# Substitutions in a minibinder against a phage tail assembly protein

The target was a phage tail assembly protein from Faecalibacterium, possibly a single domain of it.

Target sequence: MEDKKLTLAPEVEEPETAEDTNELYIKFAKPYTFGDKTYTGIDLSGLEDVNGAVLKEAGRVVQKLNKGINPATVEMTMEYAVYMAHHVTNLPSDFFWGLRAPDLVSVKGAVVGFLYGGDGED

Starting binder, 84 residues: DDDDEDYRKYRKRLFKRLAKKFRKKFKRDKDFLKRNIPSDDEDLKEFESQYNKLLKVDPEDYDKLENIMEKLAILVKKLLAKLQ

The site centred on the target's helical stretch from Pro102 to Tyr116, flanked by the Tyr25–Lys27 strand and a patch around Met76. The binder approached it with helices 1 and 3. All structures and outcomes here were computed, and none was confirmed by experiment. Each mutant was built on, and compared with, the best design so far, called the working design.

## Lys77→His

Lys77 in helix 3 rested against target Ala72. Histidine there was predicted to improve binding and was kept. It touched the same alanine, so the contacts left the gain unexplained.

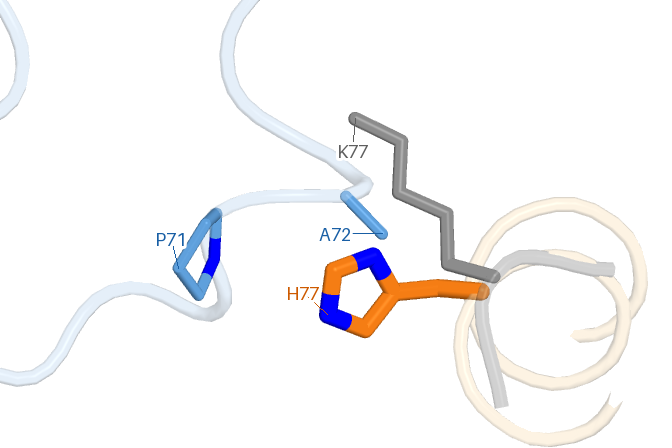
Lys77→His near target Pro71 and Ala72, with the old side chain gray, the new one orange and target residues blue. These views use one predicted model apiece and draw its polar contacts as dashes; only those that persist from model to model count as bonds in the text.

## Phe15→Tyr + Glu70→Ser

Phe15 in helix 1 touched target Val105, and Glu70 in helix 3 touched target Thr73. This mutant ranked far lower, with no reliable binding pose. Burying a tyrosine hydroxyl may have been costly, although the serine could also have been responsible.

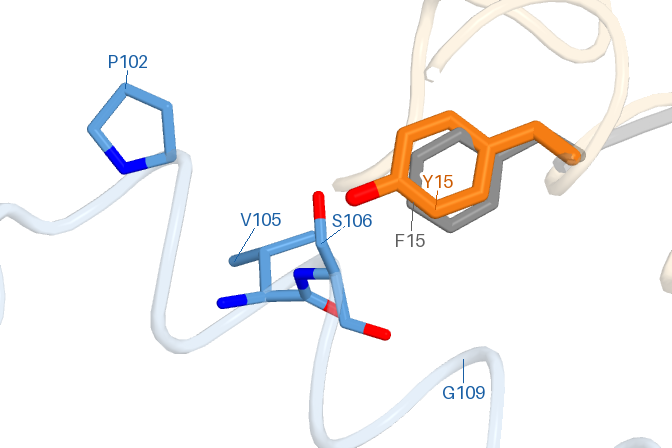
Phe15→Tyr near target Val105, Ser106 and Gly109.

## Tyr7→Lys + Arg11→Met + Ala73→Met

Tyr7 lay across target Lys27–Ala29 and hydrogen-bonded to target Asp103. Arg11 bonded to the target's Pro102 backbone, and Ala73 touched its Met76. Predicted binding was much weaker, and the model could not place the binder confidently. Losing both an aromatic surface and arginine's hydrogen-bond donors plausibly loosened this end of helix 1.

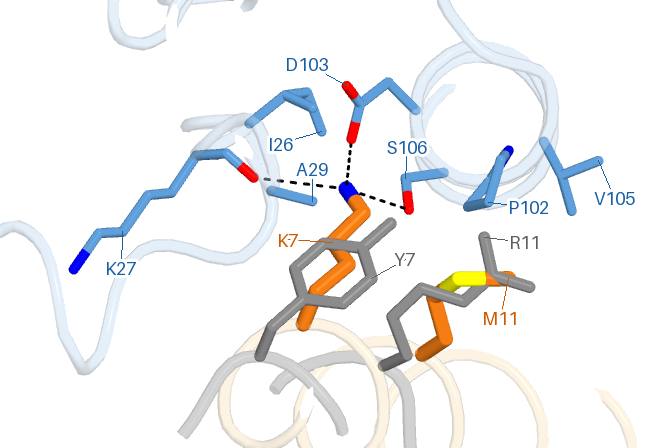
Tyr7→Lys + Arg11→Met near target Lys27, Ala29, Pro102 and Asp103.

## Leu14→Phe + Arg17→Leu + Tyr62→Pro

Leu14 sat on target Ser106 and Ala110, Arg17 formed a salt bridge with target Glu23, and Tyr62 covered target Val105. The mutant ranked lower and lacked a dependable pose. Crowding by phenylalanine, the lost charge pair and a proline in helix 3 were all possible causes.

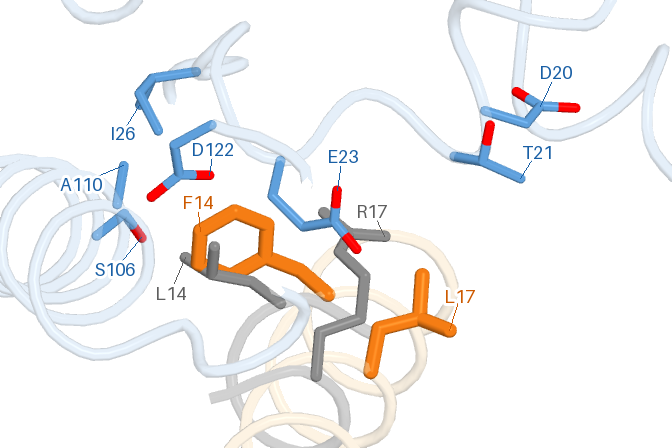
Leu14→Phe + Arg17→Leu near target Glu23, Ser106 and Ala110.

## Lys21→Leu + Lys25→Ile + Tyr62→Glu

Lys21 lay near the end of a target helix, against Gly117, while Lys25 touched target Tyr116 and Tyr62 target Val105. These substitutions were expected to reduce affinity sharply, and no convincing complex emerged. Removing two positive charges and adding a negative one probably suited the target's nearby acidic residues poorly.

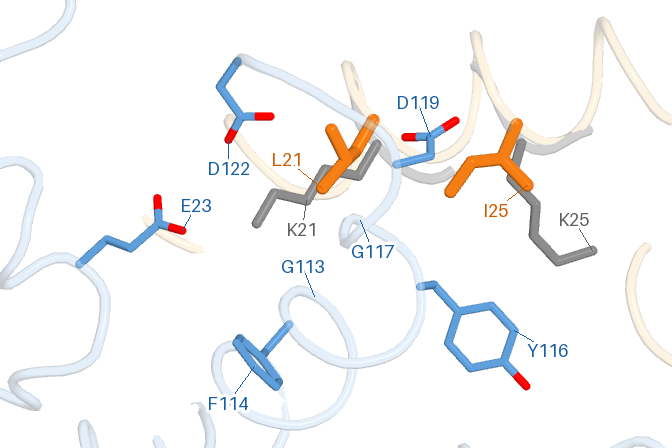
Lys21→Leu + Lys25→Ile overlaid on the earlier pose, near target Tyr116 and Gly117.

## Asp1→Ser + Tyr10→Asn

Asp1 had no lasting contact. Tyr10 hydrogen-bonded to the target backbone at Tyr25 and Lys27. The modelled interface improved, and both substitutions were carried forward. Asn10 preserved those bonds, and binder Asp3 and Asp6 now reached target Lys27, although Tyr7 lost its hydrogen bond. A compact amide may fit the strand edge better, but it was not tested alone.

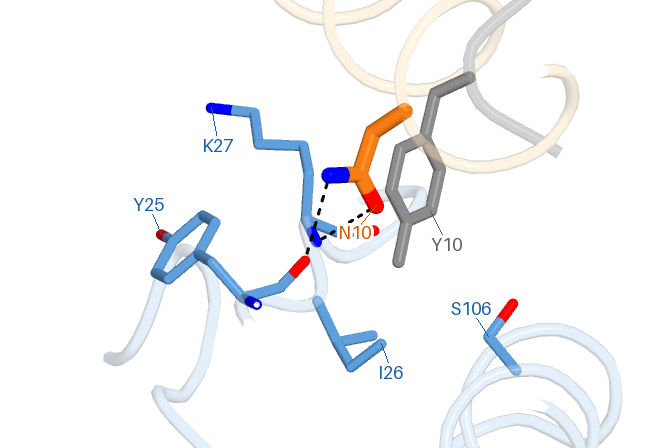
Tyr10→Asn beside target Tyr25, Ile26 and Lys27.

## Asp6→Ser + Lys20→Arg + Lys21→Arg

Asp6 touched target Lys27, Lys21 touched target Gly117, and Lys20 had no steady partner. The mutant ranked higher and became the working design. Arg20 formed a salt bridge with target Glu121, and Arg21 bonded to the target backbone at Gly113 and Gly118. These gains may have outweighed the loss of Arg11's hydrogen bonds and a Leu18 contact.

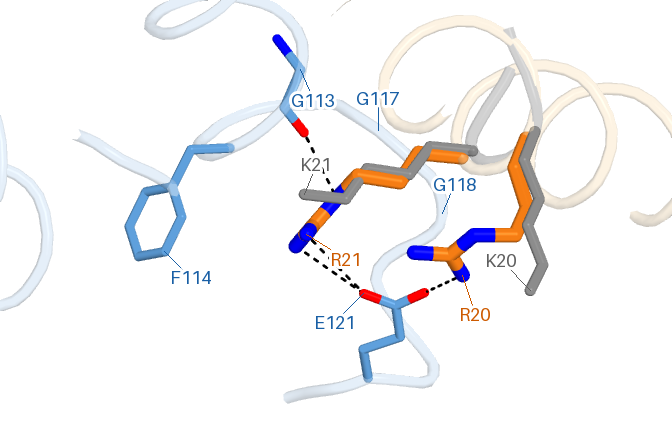
Lys20→Arg + Lys21→Arg near target Gly113, Gly118 and Glu121.

## Asp2→Val + Glu66→Asp

Asp2 made no regular contact, whereas Glu66 paired with target Lys108. Predicted binding was essentially unchanged, and neither substitution was adopted. The shorter acid still formed the salt bridge, and Val2 stayed clear of the target.

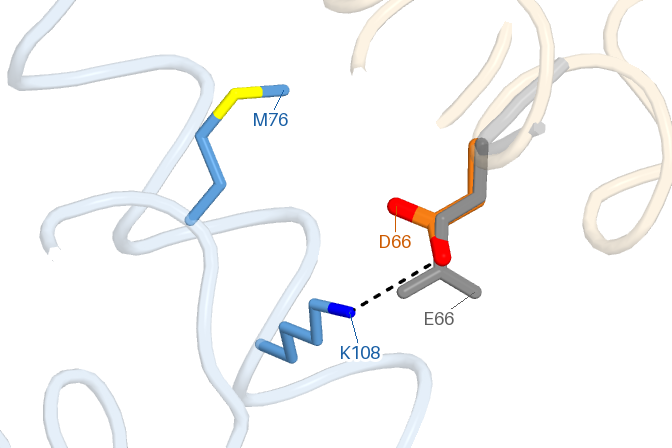
Glu66→Asp near target Met76 and Lys108.

## Leu14→Ile + Glu66→Asp + Ala81→Lys

Leu14 contacted target Ser106 and Ala110, Glu66 paired with target Lys108, and Ala81 lay outside the interface. The combination was expected to enhance affinity and was retained. Ile14 reached target Ile26, Gly109 and Ala110, Asp66 kept the salt bridge, and Arg11 regained its hydrogen bonds. The branched isoleucine may have fitted better between the target's strand and helix, though its share of the gain was not isolated.

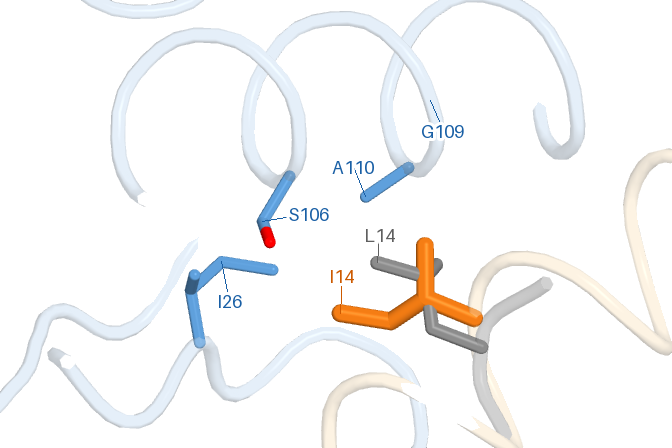
Leu14→Ile among target Ile26, Gly109 and Ala110.

## Leu18→Pro + Phe22→Trp + Ala73→Val

Leu18 and Phe22 both covered target Val112, with Phe22 extending to target Tyr116 and Gly117. Ala73 only grazed the target. The mutant ranked far lower, and its placement was uncertain. Proline probably distorted the middle of helix 1, and tryptophan may have added crowding.

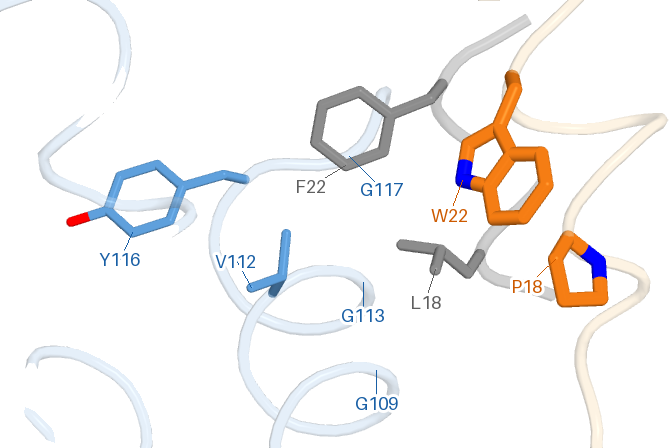
Leu18→Pro + Phe22→Trp overlaid on the earlier pose, near target Val112 and Tyr116.

## Arg17→Tyr + Arg28→Asn + His77→Ile

Arg17 paired with target Glu23, Arg28 brushed target Gly118 and Asp119, and His77 touched target Ala72. The modelled interface deteriorated markedly. Tyr17 and Ile77 kept their neighbours and Asn28 had none, but the salt bridge was gone, making it the likeliest cause.

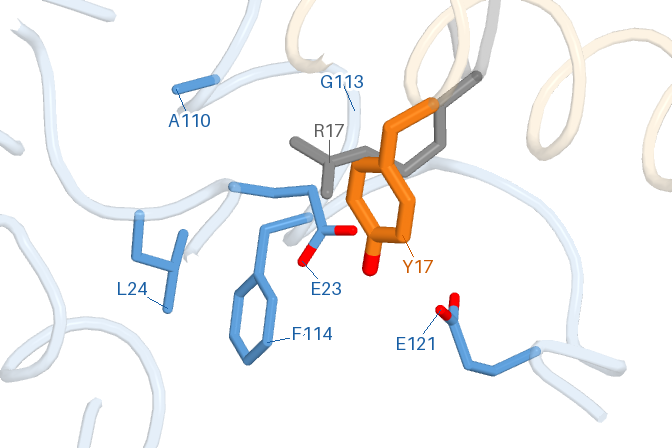
Arg17→Tyr beside target Glu23.

## Leu18→Trp + Arg21→Asn + Ile74→Gln

Leu18 sat on target Val112, Arg21 bonded to the target backbone at Gly113, Phe114 and Gly118, and Ile74 touched target Thr73. The substitutions were predicted to impair binding. Trp18 spread across target Lys108, Gly109, Val112 and Gly113, Asn21 kept only the Gly113 bond, and Gln74 stayed on the threonine. Binder Met69 lost target Met76, so the large ring may have disturbed nearby packing.

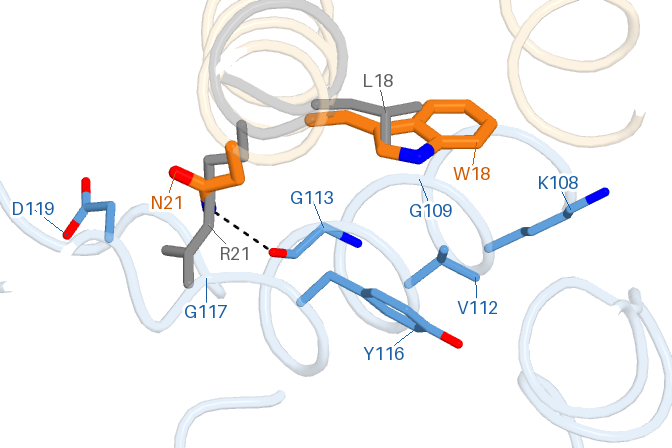
Leu18→Trp + Arg21→Asn near target Gly109, Val112, Gly113 and Tyr116.

## Ser6→Thr + Arg11→Asn + Tyr62→Thr

Ser6 skimmed target Lys27, Arg11 bonded to target Pro102 and Ser106, and Tyr62 covered target Val105. Predicted binding was weaker. Both threonines touched the same partners as their predecessors, but Asn11 held only the serine, apparently being too short to reach the proline.

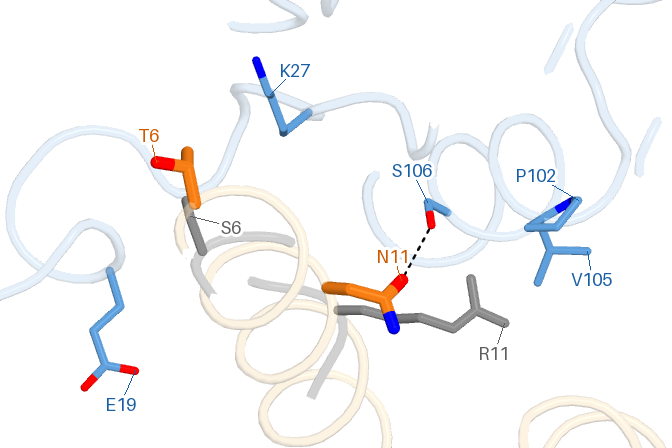
Ser6→Thr + Arg11→Asn near target Lys27, Pro102 and Ser106.

## Arg11→His + Leu18→Lys + Arg20→His

Arg11 spanned target Pro102 and Ser106, Leu18 covered target Val112, and Arg20 now scarcely reached target Glu121 and Asp122. A large drop in affinity was predicted. His11 lost the proline, Lys18 left the valine for target Gly109 and Gly113, and His20 made no steady contact. Placing a charge on this nonpolar surface probably compounded the lost backbone bond.

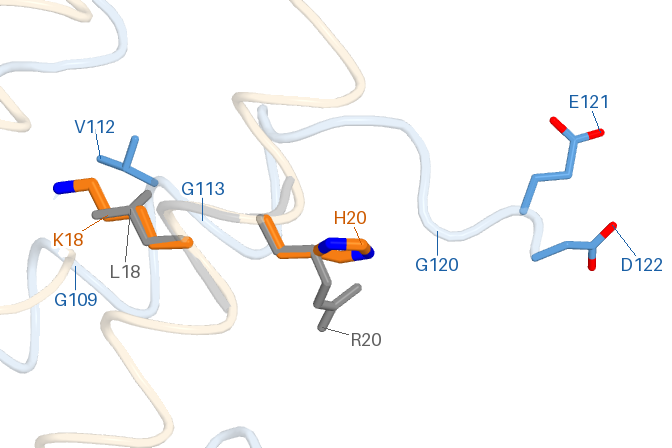
Leu18→Lys + Arg20→His near target Val112, Gly113 and Glu121.

## Tyr62→Thr + Glu70→Val + Ala73→Leu

In helix 3, Tyr62 touched target Val105, Glu70 touched target Thr73, and Ala73 barely reached target Ala72 and Met76. The modelled interface improved, and all three were carried forward. Val70 and Leu73 both packed against the methionine, with Leu73 also reaching target Tyr116. Thr62 largely let go of target Val105, while binder Phe15 broadened its contacts. Better nonpolar coverage of the methionine was the likely benefit.

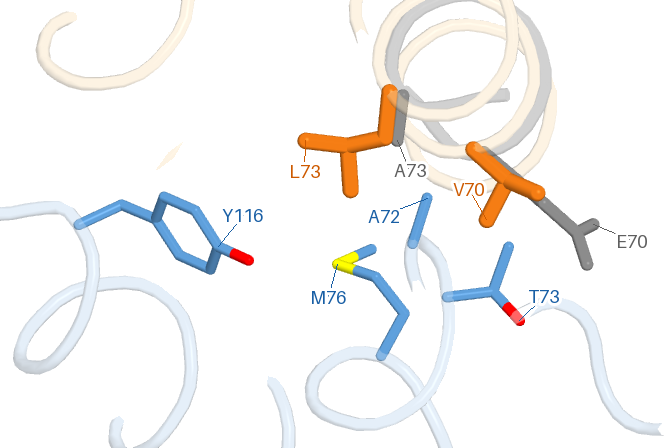
Glu70→Val + Ala73→Leu near target Thr73, Met76 and Tyr116.

## Arg17→Gln + Leu18→Asn + Lys25→Glu

Arg17, Leu18 and Lys25 engaged target Glu23, Val112 and Tyr116, respectively. The mutant ranked much lower, with no trustworthy pose. It gave up a charge pair and a hydrophobic side chain while reversing another charge, any of which could have mattered.

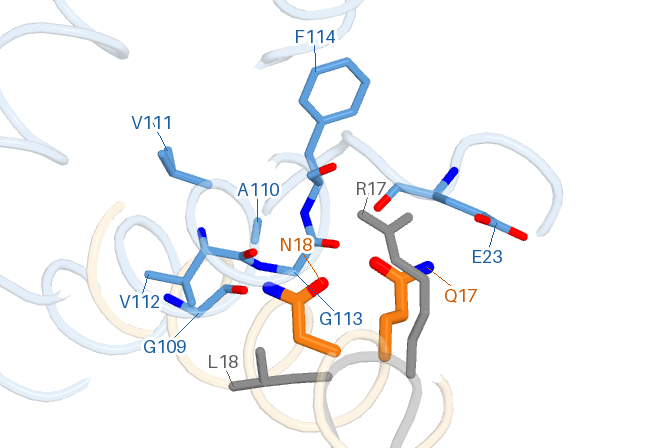
Arg17→Gln + Leu18→Asn overlaid on the earlier pose, near target Glu23 and Val112.

## Arg17→Asn + Lys25→Trp + Val70→Tyr

Arg17 paired with target Glu23, Lys25 lay on target Tyr116, and Val70 on target Met76. Predicted binding weakened greatly. Asn17 offered the glutamate only a neutral hydrogen bond, and Tyr70 had no steady partner. Trp25 touched both the tyrosine and the methionine, which apparently could not compensate.

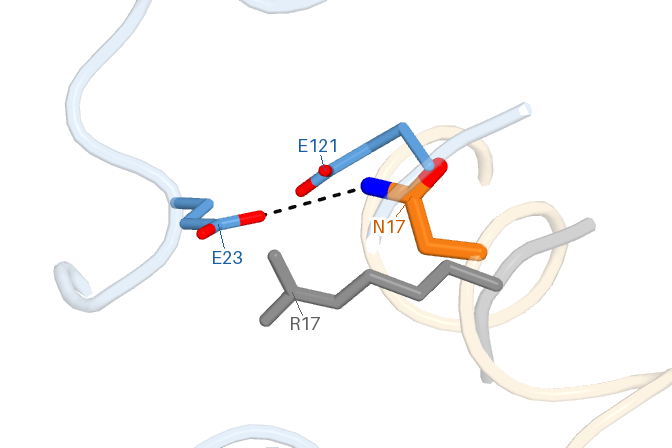
Arg17→Asn near target Glu23, with the old binder overlaid on the new pose.

## Phe15→Arg + Arg21→Gln + Ile74→Val

Phe15 covered target Val105, Ser106 and Gly109. Arg21 engaged target Glu23, Gly113 and Gly117, and Ile74 touched target Thr73. The set was predicted to impair binding severely, leaving the pose unresolved. Trading the phenyl ring for a charge on a largely nonpolar patch seemed the most probable cause.

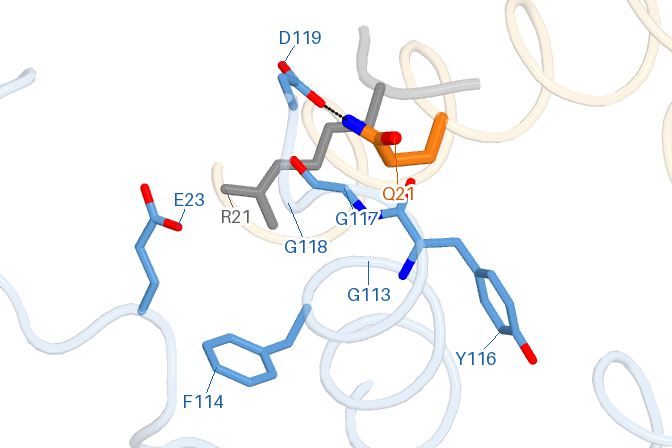
Arg21→Gln near target Glu23, Gly113 and Gly117.

## Arg21→Asn

Arg21 formed a salt bridge with target Glu23 and bonded to the target's Gly113 backbone. With asparagine the design ranked about the same, so arginine stayed. Asn21 lost the salt bridge but kept the backbone bond and touched target Tyr116 and Gly117. Charge therefore seemed dispensable here, suggesting that Trp18 or Gln74 had driven the earlier decline involving Asn21.

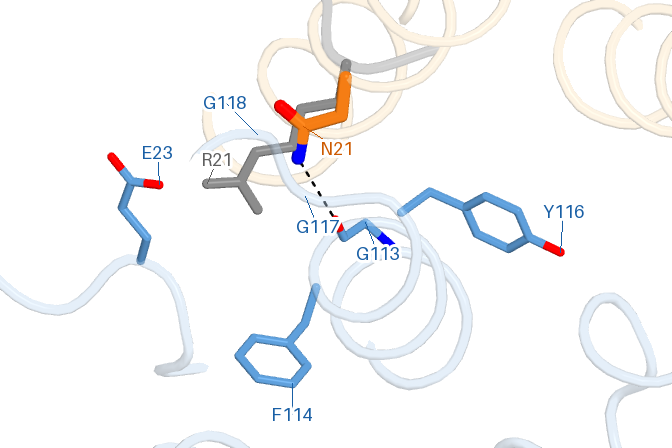
Arg21→Asn near target Glu23, Gly113 and Tyr116.

## The final design and what the predictions favor

The best design was the one obtained with Tyr62→Thr + Glu70→Val + Ala73→Leu. It ranked far above the start and had a confidently modelled interface.

Final sequence: SDDDESYRKNRKRIFKRLARRFRKKFKRDKDFLKRNIPSDDEDLKEFESQYNKLLKVDPEDTDKLDNIMVKLLILVHKLLKKLQ

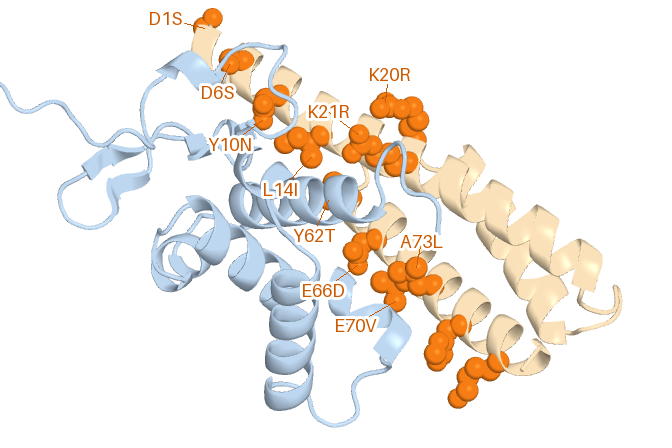
The final complex, with the target pale blue, the binder pale orange and side chains differing from the start as orange spheres.

Because most substitutions came in groups, these preferences are largely inferred. The predictions favored a nonpolar face on binder helix 1, with Ile14, Phe15, Leu18 and Phe22 following the target helix from Val105 to Tyr116, and Tyr7 over target Lys27–Ala29. On helix 3, they favored aliphatic Val70 and Leu73 against target Met76, with His77 beside target Ala72.

Around this core, the preferred polar residues were Asn10 on the target's strand backbone, Arg11 reaching its Pro102 and Ser106, and Arg17 paired with its Glu23. Binder position 21 accepted arginine or asparagine bonded to target Gly113, and position 66 accepted either acid opposite target Lys108.

The predictions argued against replacing Arg11 or Arg17, putting polar or charged groups at 15 or 18, placing larger rings at 14, 18 or 22, and introducing proline into either contacting helix.